A binder for this site on the antitoxin HicB has to cover exposed aromatic and aliphatic side chains, spread across β-strands and a neighbouring helix, while accommodating the charged residues and backbone polar groups among them.

Target sequence: MSRPTYRVDALKREGWWLLTSPDAPGAVSQVRTLGQADEHAREAIAFVLGLAEDSFDLTVVPELPKALQAKVSKAKQGIRDLEALQREAGAMSREAVQELAAAGFKGREIAVVLGVSPQRVSQLAKSSGGPQQRVTARATPRSRAASMPAATKNGAARRK

The starting design is a 64-residue minibinder with two helices joined by a loop: SELMREYRRLARELHAAYQEILDFQKEVEGREFTPEEKAKWEELLETRMETMSKIREVKKKMAQ

Modelled complex:
Amino acid sequence: MSRPTYRVDALKREGWWLLTSPDAPGAVSQVRTLGQADEHAREAIAFVLGLAEDSFDLTVVPELPKALQAKVSKAKQGIRDLEALQREAGAMSREAVQELAAAGFKGREIAVVLGVSPQRVSQLAKSSGGPQQRVTARATPRSRAASMPAATKNGAARRK
Amino acid sequence: SELMREYRRLARELHAAYQEILDFQKEVEGREFTPEEKAKWEELLETRMETMSKIREVKKKMAQ
């Protein structure tokens, strides 16, 4: 059974956090600190909706002063951007490993080219080859001195 | 049962307390409280807490 997640809006006023929910109109509770919010909002929401307190999850969303909203939003955006860049770099690295392997580079050579450890190359090859567990070394139509193809590819990362 | 009737009475009181808090907050939204409004705010919140506490006790007895 899928558990619903309900939103709890937390508004700080005069020494209290007032807790309300658009998913349970009329449910109200208050706490001195946000660490207490889940327990008290859960009780109020369960009461209004006639549910068992352990049948749903909550997400507490504090209302921020306007002066801080832009700063928090910018920080959150920065975190999301970092995560996106990390995913993009990972995807590009996995693609590069795959293409270098197809061109006949061995795992140790790929590591030197990318500036990472042979272990990292193996991780990248495994991730991009998850659906391609039958790794077929594809001979490049033309091997370059810089690409120095070998009968083997990767795999034999042996120096560590 | 007597406990169920008490529960329903307290439930009505709790819903009324909820509504009073929401109405008050909407009325004073976006401005500082006067001393009288601070006192009223605390009273409304205390009433909600007390009513919910009584509901917890009734539910506890009903579970026995």

All structures and outcomes below are computed by a structural model, and although plausible, they have not been checked by experiment. Each variant is made from the baseline, the best design up to that point, and compared with it.

The first variant combines Ala11Lys and Phe33Leu. In the binder, Ala11 on helix 1 touches target Phe47, and Phe33 in the loop rests against target Arg13 and Glu14. Predicted binding is weaker. Lys11 still reaches Phe47, but Leu33 keeps only Glu14. Binder His15 loses Phe47, and two backbone hydrogen bonds to Arg13 disappear. The smaller leucine may support the loop less well, though either substitution could be responsible.

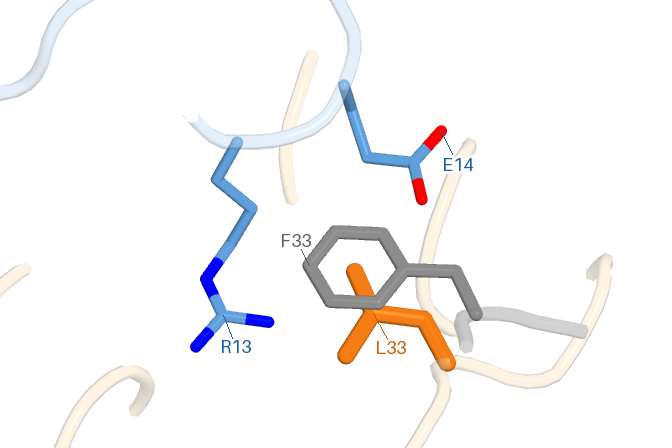
Phe33Leu, with the old side chain in gray, the new one in orange, and target Arg13 and Glu14 in blue. In every panel, a dashed line is a polar contact in that particular model; the discussion ignores those that don't recur across predictions.

Glu42Ser shortens a helix 2 residue that hydrogen-bonds to target Trp16. The prediction is essentially unchanged, and the baseline stays. Ser42 has no stable contact with the target, which suggests that this bond contributes little.

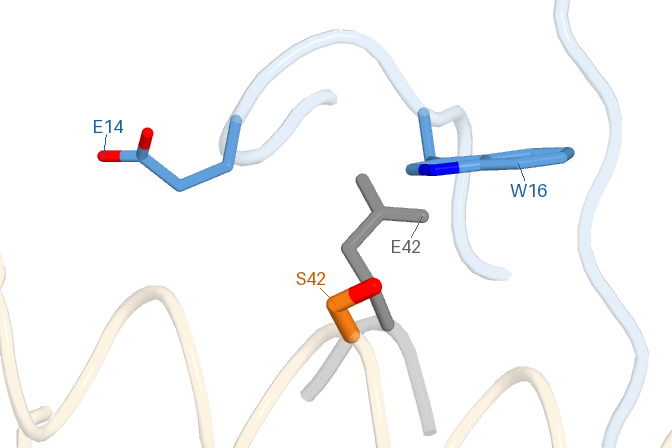
Glu42Ser beside target Glu14 and Trp16.

Leu14Lys and Phe33Gln replace a helix 1 leucine lying against target Phe47 and the loop phenylalanine on target Arg13 and Glu14. This pair comes out far behind in the prediction. The model cannot place the binder reliably, so new contacts are unknown. Making two hydrophobic contacts polar at once is a plausible cause.

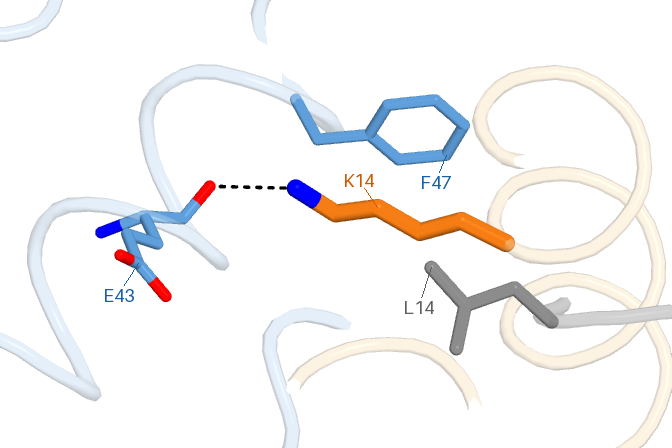
Leu14Lys with target Glu43 and Phe47.

Leu22Tyr alters a helix 1 contact with target Val28, while Glu29Gln changes a loop residue that only grazes target Arg13. Predicted binding is much weaker. Neither new residue holds a contact, and the binder's own Val28 loses its backbone hydrogen bond to Arg13. Tyrosine may fit poorly in the leucine's space, but its effect is not isolated.

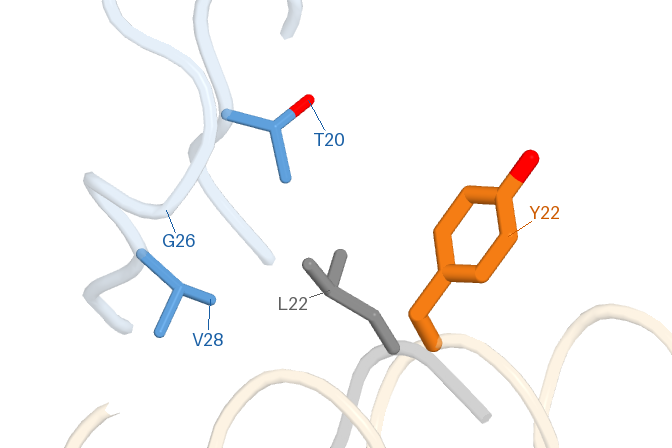
Leu22Tyr near target Thr20, Gly26 and Val28.

Leu22Trp changes that same contact with target Val28 on its own. The variant falls behind in the prediction. Trp22 does not settle against the target, and although binder Gln25 gains a backbone hydrogen bond to target Arg13, binder His15 loses target Phe47 and binder Tyr18 loses target Ala27 and Val48. A bulky ring here seems to disturb the seating of helix 1.

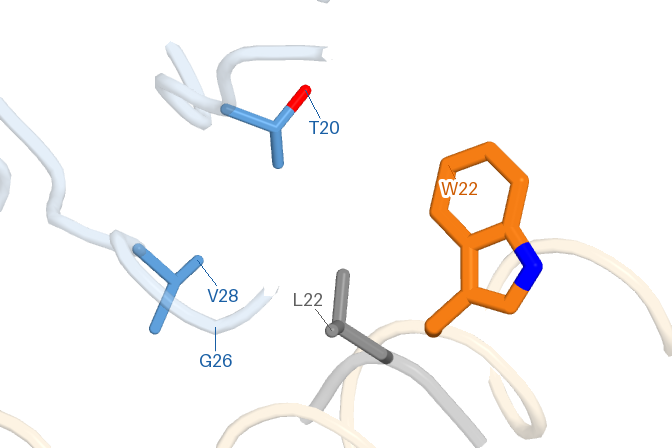
Leu22Trp near target Thr20, Gly26 and Val28.

In the next variant, Leu14Gln replaces the leucine on target Phe47, and Glu46Met a helix 2 residue that brushes target Gln30. Modelled binding is far weaker, with no dependable arrangement of the complex. Losing hydrophobic cover for Phe47 is the likelier explanation, although the methionine may contribute.

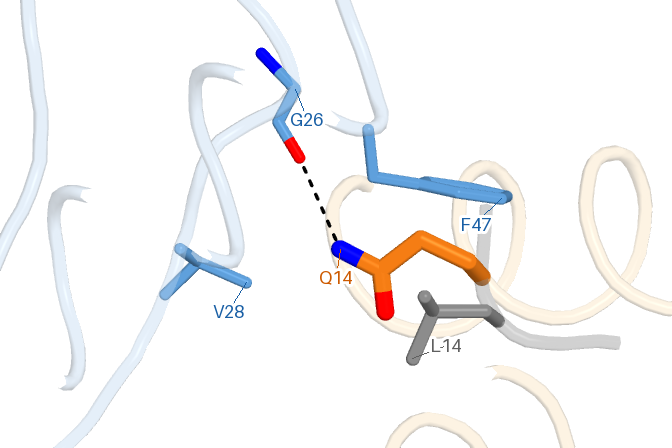
Leu14Gln with target Gly26, Val28 and Phe47.

Lys38Leu replaces the helix 2 lysine that forms a salt bridge with target Glu14. The design comes out far behind in the prediction, and its position on the target becomes uncertain. Leucine cannot pair with a carboxylate, so the positive charge probably helps to locate this end of the binder.

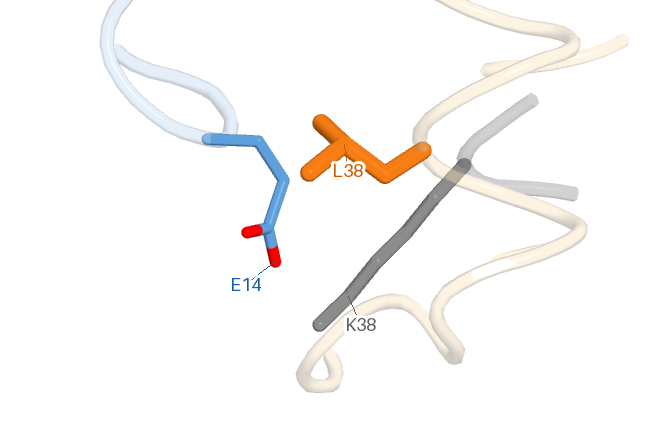
Lys38Leu opposite target Glu14.

Glu42Gln and Ile55Leu both lie on helix 2, where the glutamate hydrogen-bonds to target Trp16 and the isoleucine touches target Phe47. Predicted binding is stronger, and both substitutions enter the baseline. The new residues keep those contacts, and binder Tyr18 now also reaches Phe47. Leucine's different branching may improve packing around that ring, but the gain belongs to the pair.

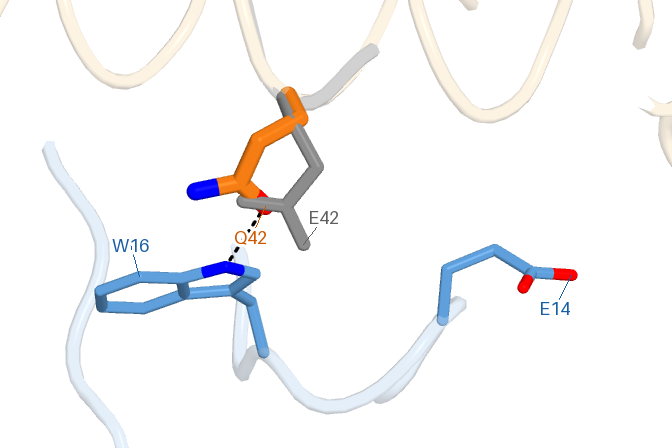
Glu42Gln beside target Glu14 and Trp16.

Arg31Trp changes a loop residue that makes a backbone hydrogen bond to target Arg13. Computed binding is much weaker. Trp31 lies against target Leu11 instead. Binder Gln25 and Gly30 gain hydrogen bonds to Arg13, while binder Leu22 and Trp41 lose target Gly26 and Glu14, respectively. Accommodating the indole may shift the loop at the expense of packing on both helices.

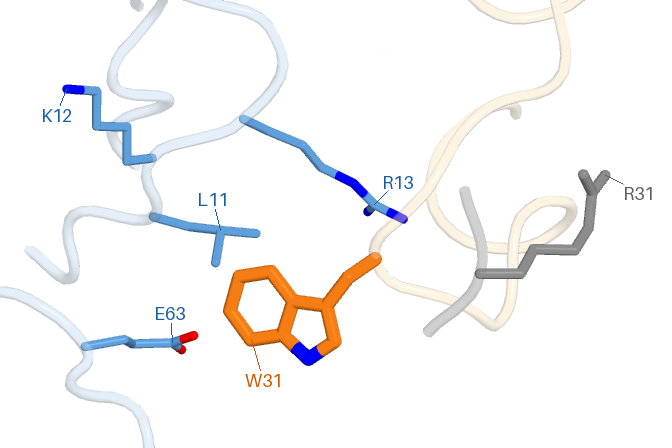
Arg31Trp among target Leu11, Lys12, Arg13 and Glu63.

Leu22Lys is paired with Arg48Asp. The leucine touches target Gly26 and Val28, while the helix 2 arginine lies along target Val28 and Ser29, hydrogen-bonding to the Val28 backbone and to target Gln30. The variant ends up far behind in the prediction and has no reliable bound structure. A charge on a hydrophobic patch, or a carboxylate near backbone carbonyls, could each explain this.

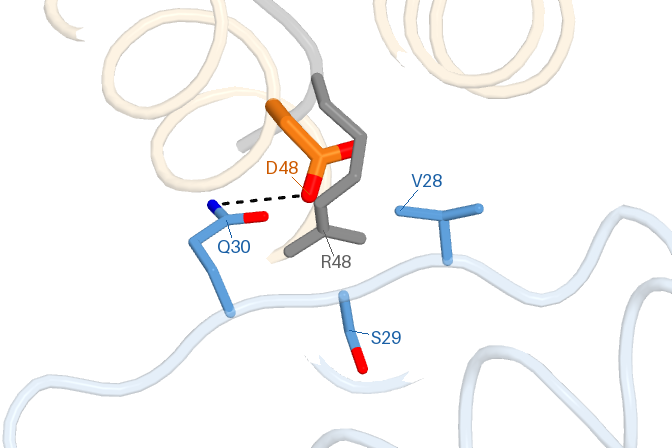
Arg48Asp alongside target Val28, Ser29 and Gln30.

Val28Thr acts at the end of the binder's helix 1, where the valine has a backbone hydrogen bond to target Arg13. This variant comes out ahead in the prediction and becomes the baseline. Thr28 keeps that bond and adds one through its side chain, while binder Gln25 gains packing and a hydrogen bond with Arg13. Threonine probably suits the position because it offers the arginine a hydroxyl while preserving valine's shape.

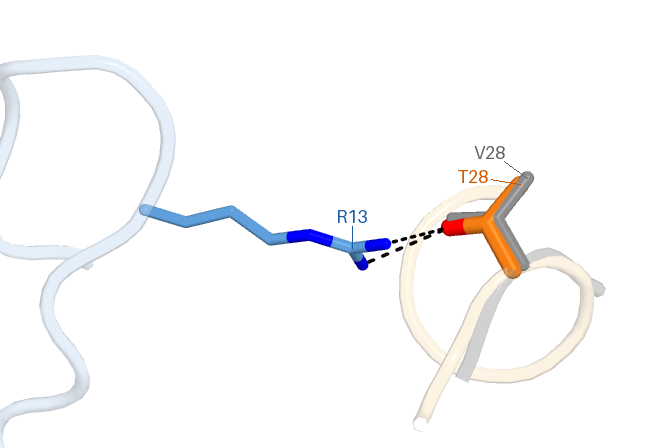
Binder Val28Thr next to target Arg13.

Thr28Trp and Glu29Ala replace that hydrogen-bonding threonine and its neighbour, which only skims target Arg13. Predicted binding is weaker. Both new residues make marginal contact with Arg13, and binder Arg31 loses its backbone bond to it. The loss of these hydrogen bonds is the likely cost, though the two substitutions are not separated.

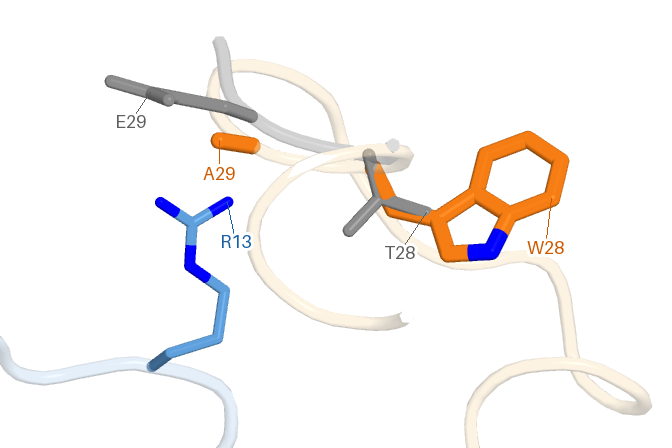
Thr28Trp and Glu29Ala next to target Arg13.

Arg48Ala truncates the arginine that, in this baseline, covers target Val28 and Ser29 and hydrogen-bonds to target Gln30. The variant draws about level in the prediction and is not kept. Ala48 makes no lasting contact, but binder Tyr18 gains a hydrogen bond to the target's Val28 backbone and touches target Ala44, perhaps compensating. Losing the arginine therefore seems insufficient to explain the earlier Leu22Lys and Arg48Asp result.

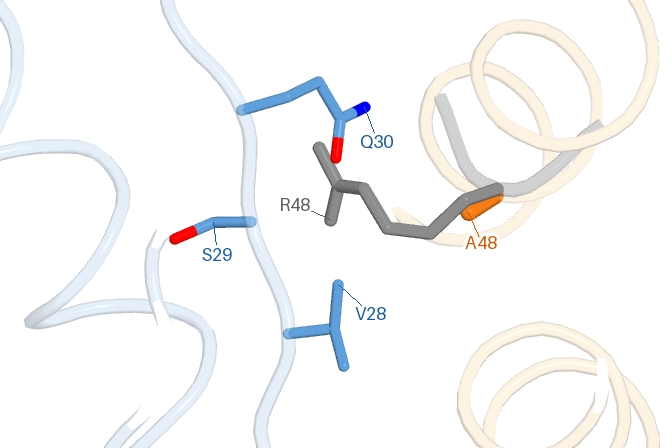
Arg48Ala alongside target Val28, Ser29 and Gln30.

Gln25Tyr replaces a helix 1 glutamine that hydrogen-bonds to target Arg13 and lies against both it and target Leu18. Modelled binding is weaker. Tyr25 touches target Leu11, Arg13 and Leu18 but lacks the hydrogen bond, suggesting that broader packing does not make up for the amide.

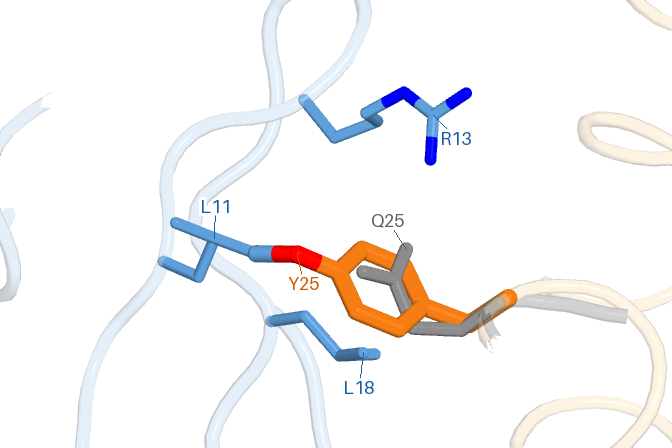
Gln25Tyr with target Leu11, Arg13 and Leu18.

Leu14Glu, made alone, exchanges the leucine on target Phe47 for an acid. Predicted binding is far weaker, and the model finds no convincing placement. Burying a carboxylate against an aromatic ring is probably costly, and a need for hydrophobicity here would fit the lysine and glutamine variants too.

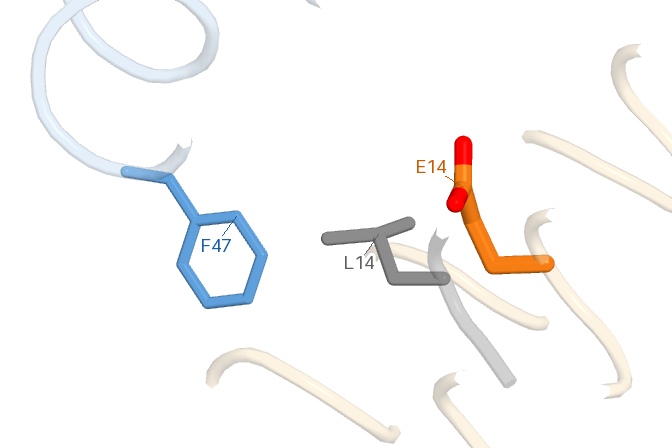
Leu14Glu facing target Phe47.

Glu29Lys reverses a loop charge at the fringe of target Arg13, while Gln42Glu restores the original residue where glutamine now scarcely reaches target Trp16. Predicted binding is about the same, so the baseline is retained. Lys29 grazes Arg13, and Glu42 grazes target Glu14 and Trp16. Both positions appear peripheral, which hints, without proving it, that Ile55Leu mattered more in the earlier pair.

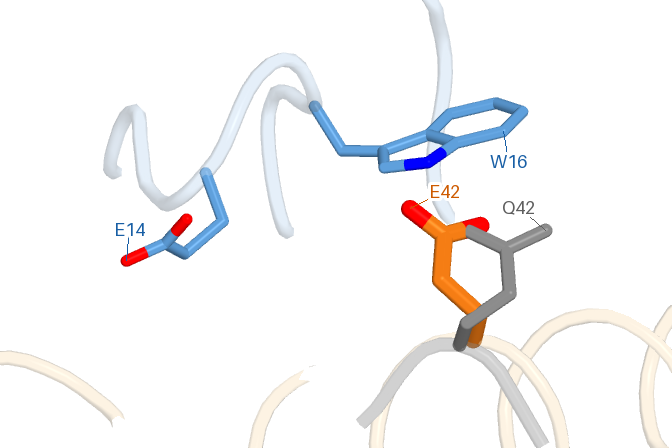
Gln42Glu beside target Glu14 and Trp16.

Arg56Tyr replaces a helix 2 arginine that rests on target Glu43 and forms a salt bridge with it. The design comes out behind in the prediction. Tyr56 has no persistent target contact, so the missing charge pair is the probable reason.

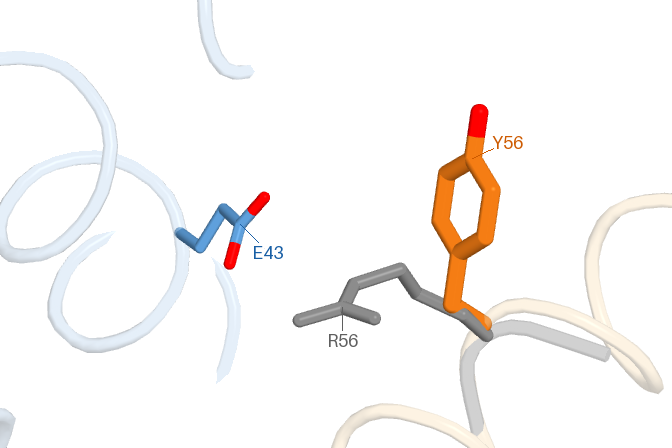
Arg56Tyr opposite target Glu43.

Tyr18Asn substitutes a small amide for a helix 1 ring that touches target Gly26, Ala27, Val28, Phe47 and Val48. Predicted binding is stronger, and the substitution is kept. Asn18 retains packing only with Val28 but forms a hydrogen bond to the Gly26 backbone. Satisfying that backbone group may be worth more than the ring's wider coverage.

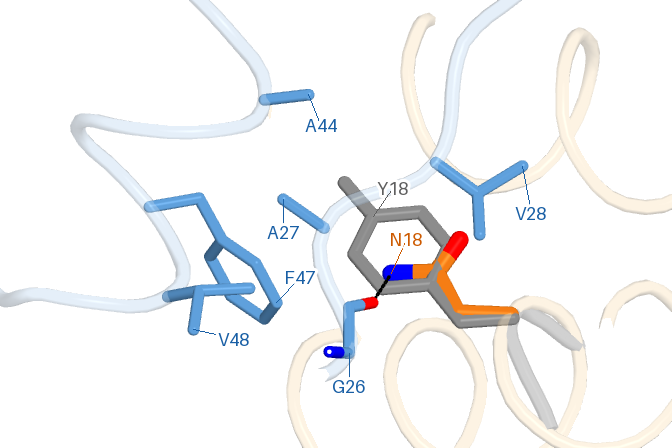
Tyr18Asn among target Gly26, Ala27, Val28, Ala44, Phe47 and Val48.

The best design overall carries Tyr18Asn, Val28Thr, Glu42Gln and Ile55Leu. It comes out far ahead of the starting design in the prediction, with a confidently modelled interface.

Final sequence: SELMREYRRLARELHAANQEILDFQKETEGREFTPEEKAKWQELLETRMETMSKLREVKKKMAQ

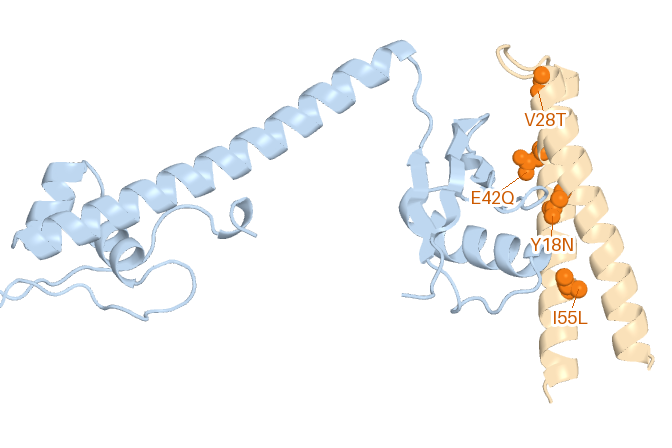
The whole final complex, with the target in pale blue, the binder in pale orange, and side chains that differ from the start as orange spheres.

The predictions favor a binder that covers the target's hydrophobic residues with aliphatic side chains and gives nearby polar groups compact partners. Target Phe47 is covered by binder Leu14 and Leu55, with Ala11 and His15 alongside, and target Val28 by binder Ile21 and Leu22. Binder Trp41, Leu45 and Met49 cover target Leu18 and Trp16, although no variant tests them. The favored polar residues are Asn18 for the target's Gly26 backbone, and Gln25 and Thr28 for target Arg13, next to a loop that keeps Arg31 and Phe33. Positive side chains are preferred at binder positions 38 and 56, facing target Glu14 and Glu43, although Lys38 shows only packing in the final model. Binder positions 29, 42 and 48 tolerate some change. The predictions disfavor polar or charged residues at binder position 14, large aromatic rings at 22, 25, 31 and probably 28, and removal of the positive charge at 38 or 56.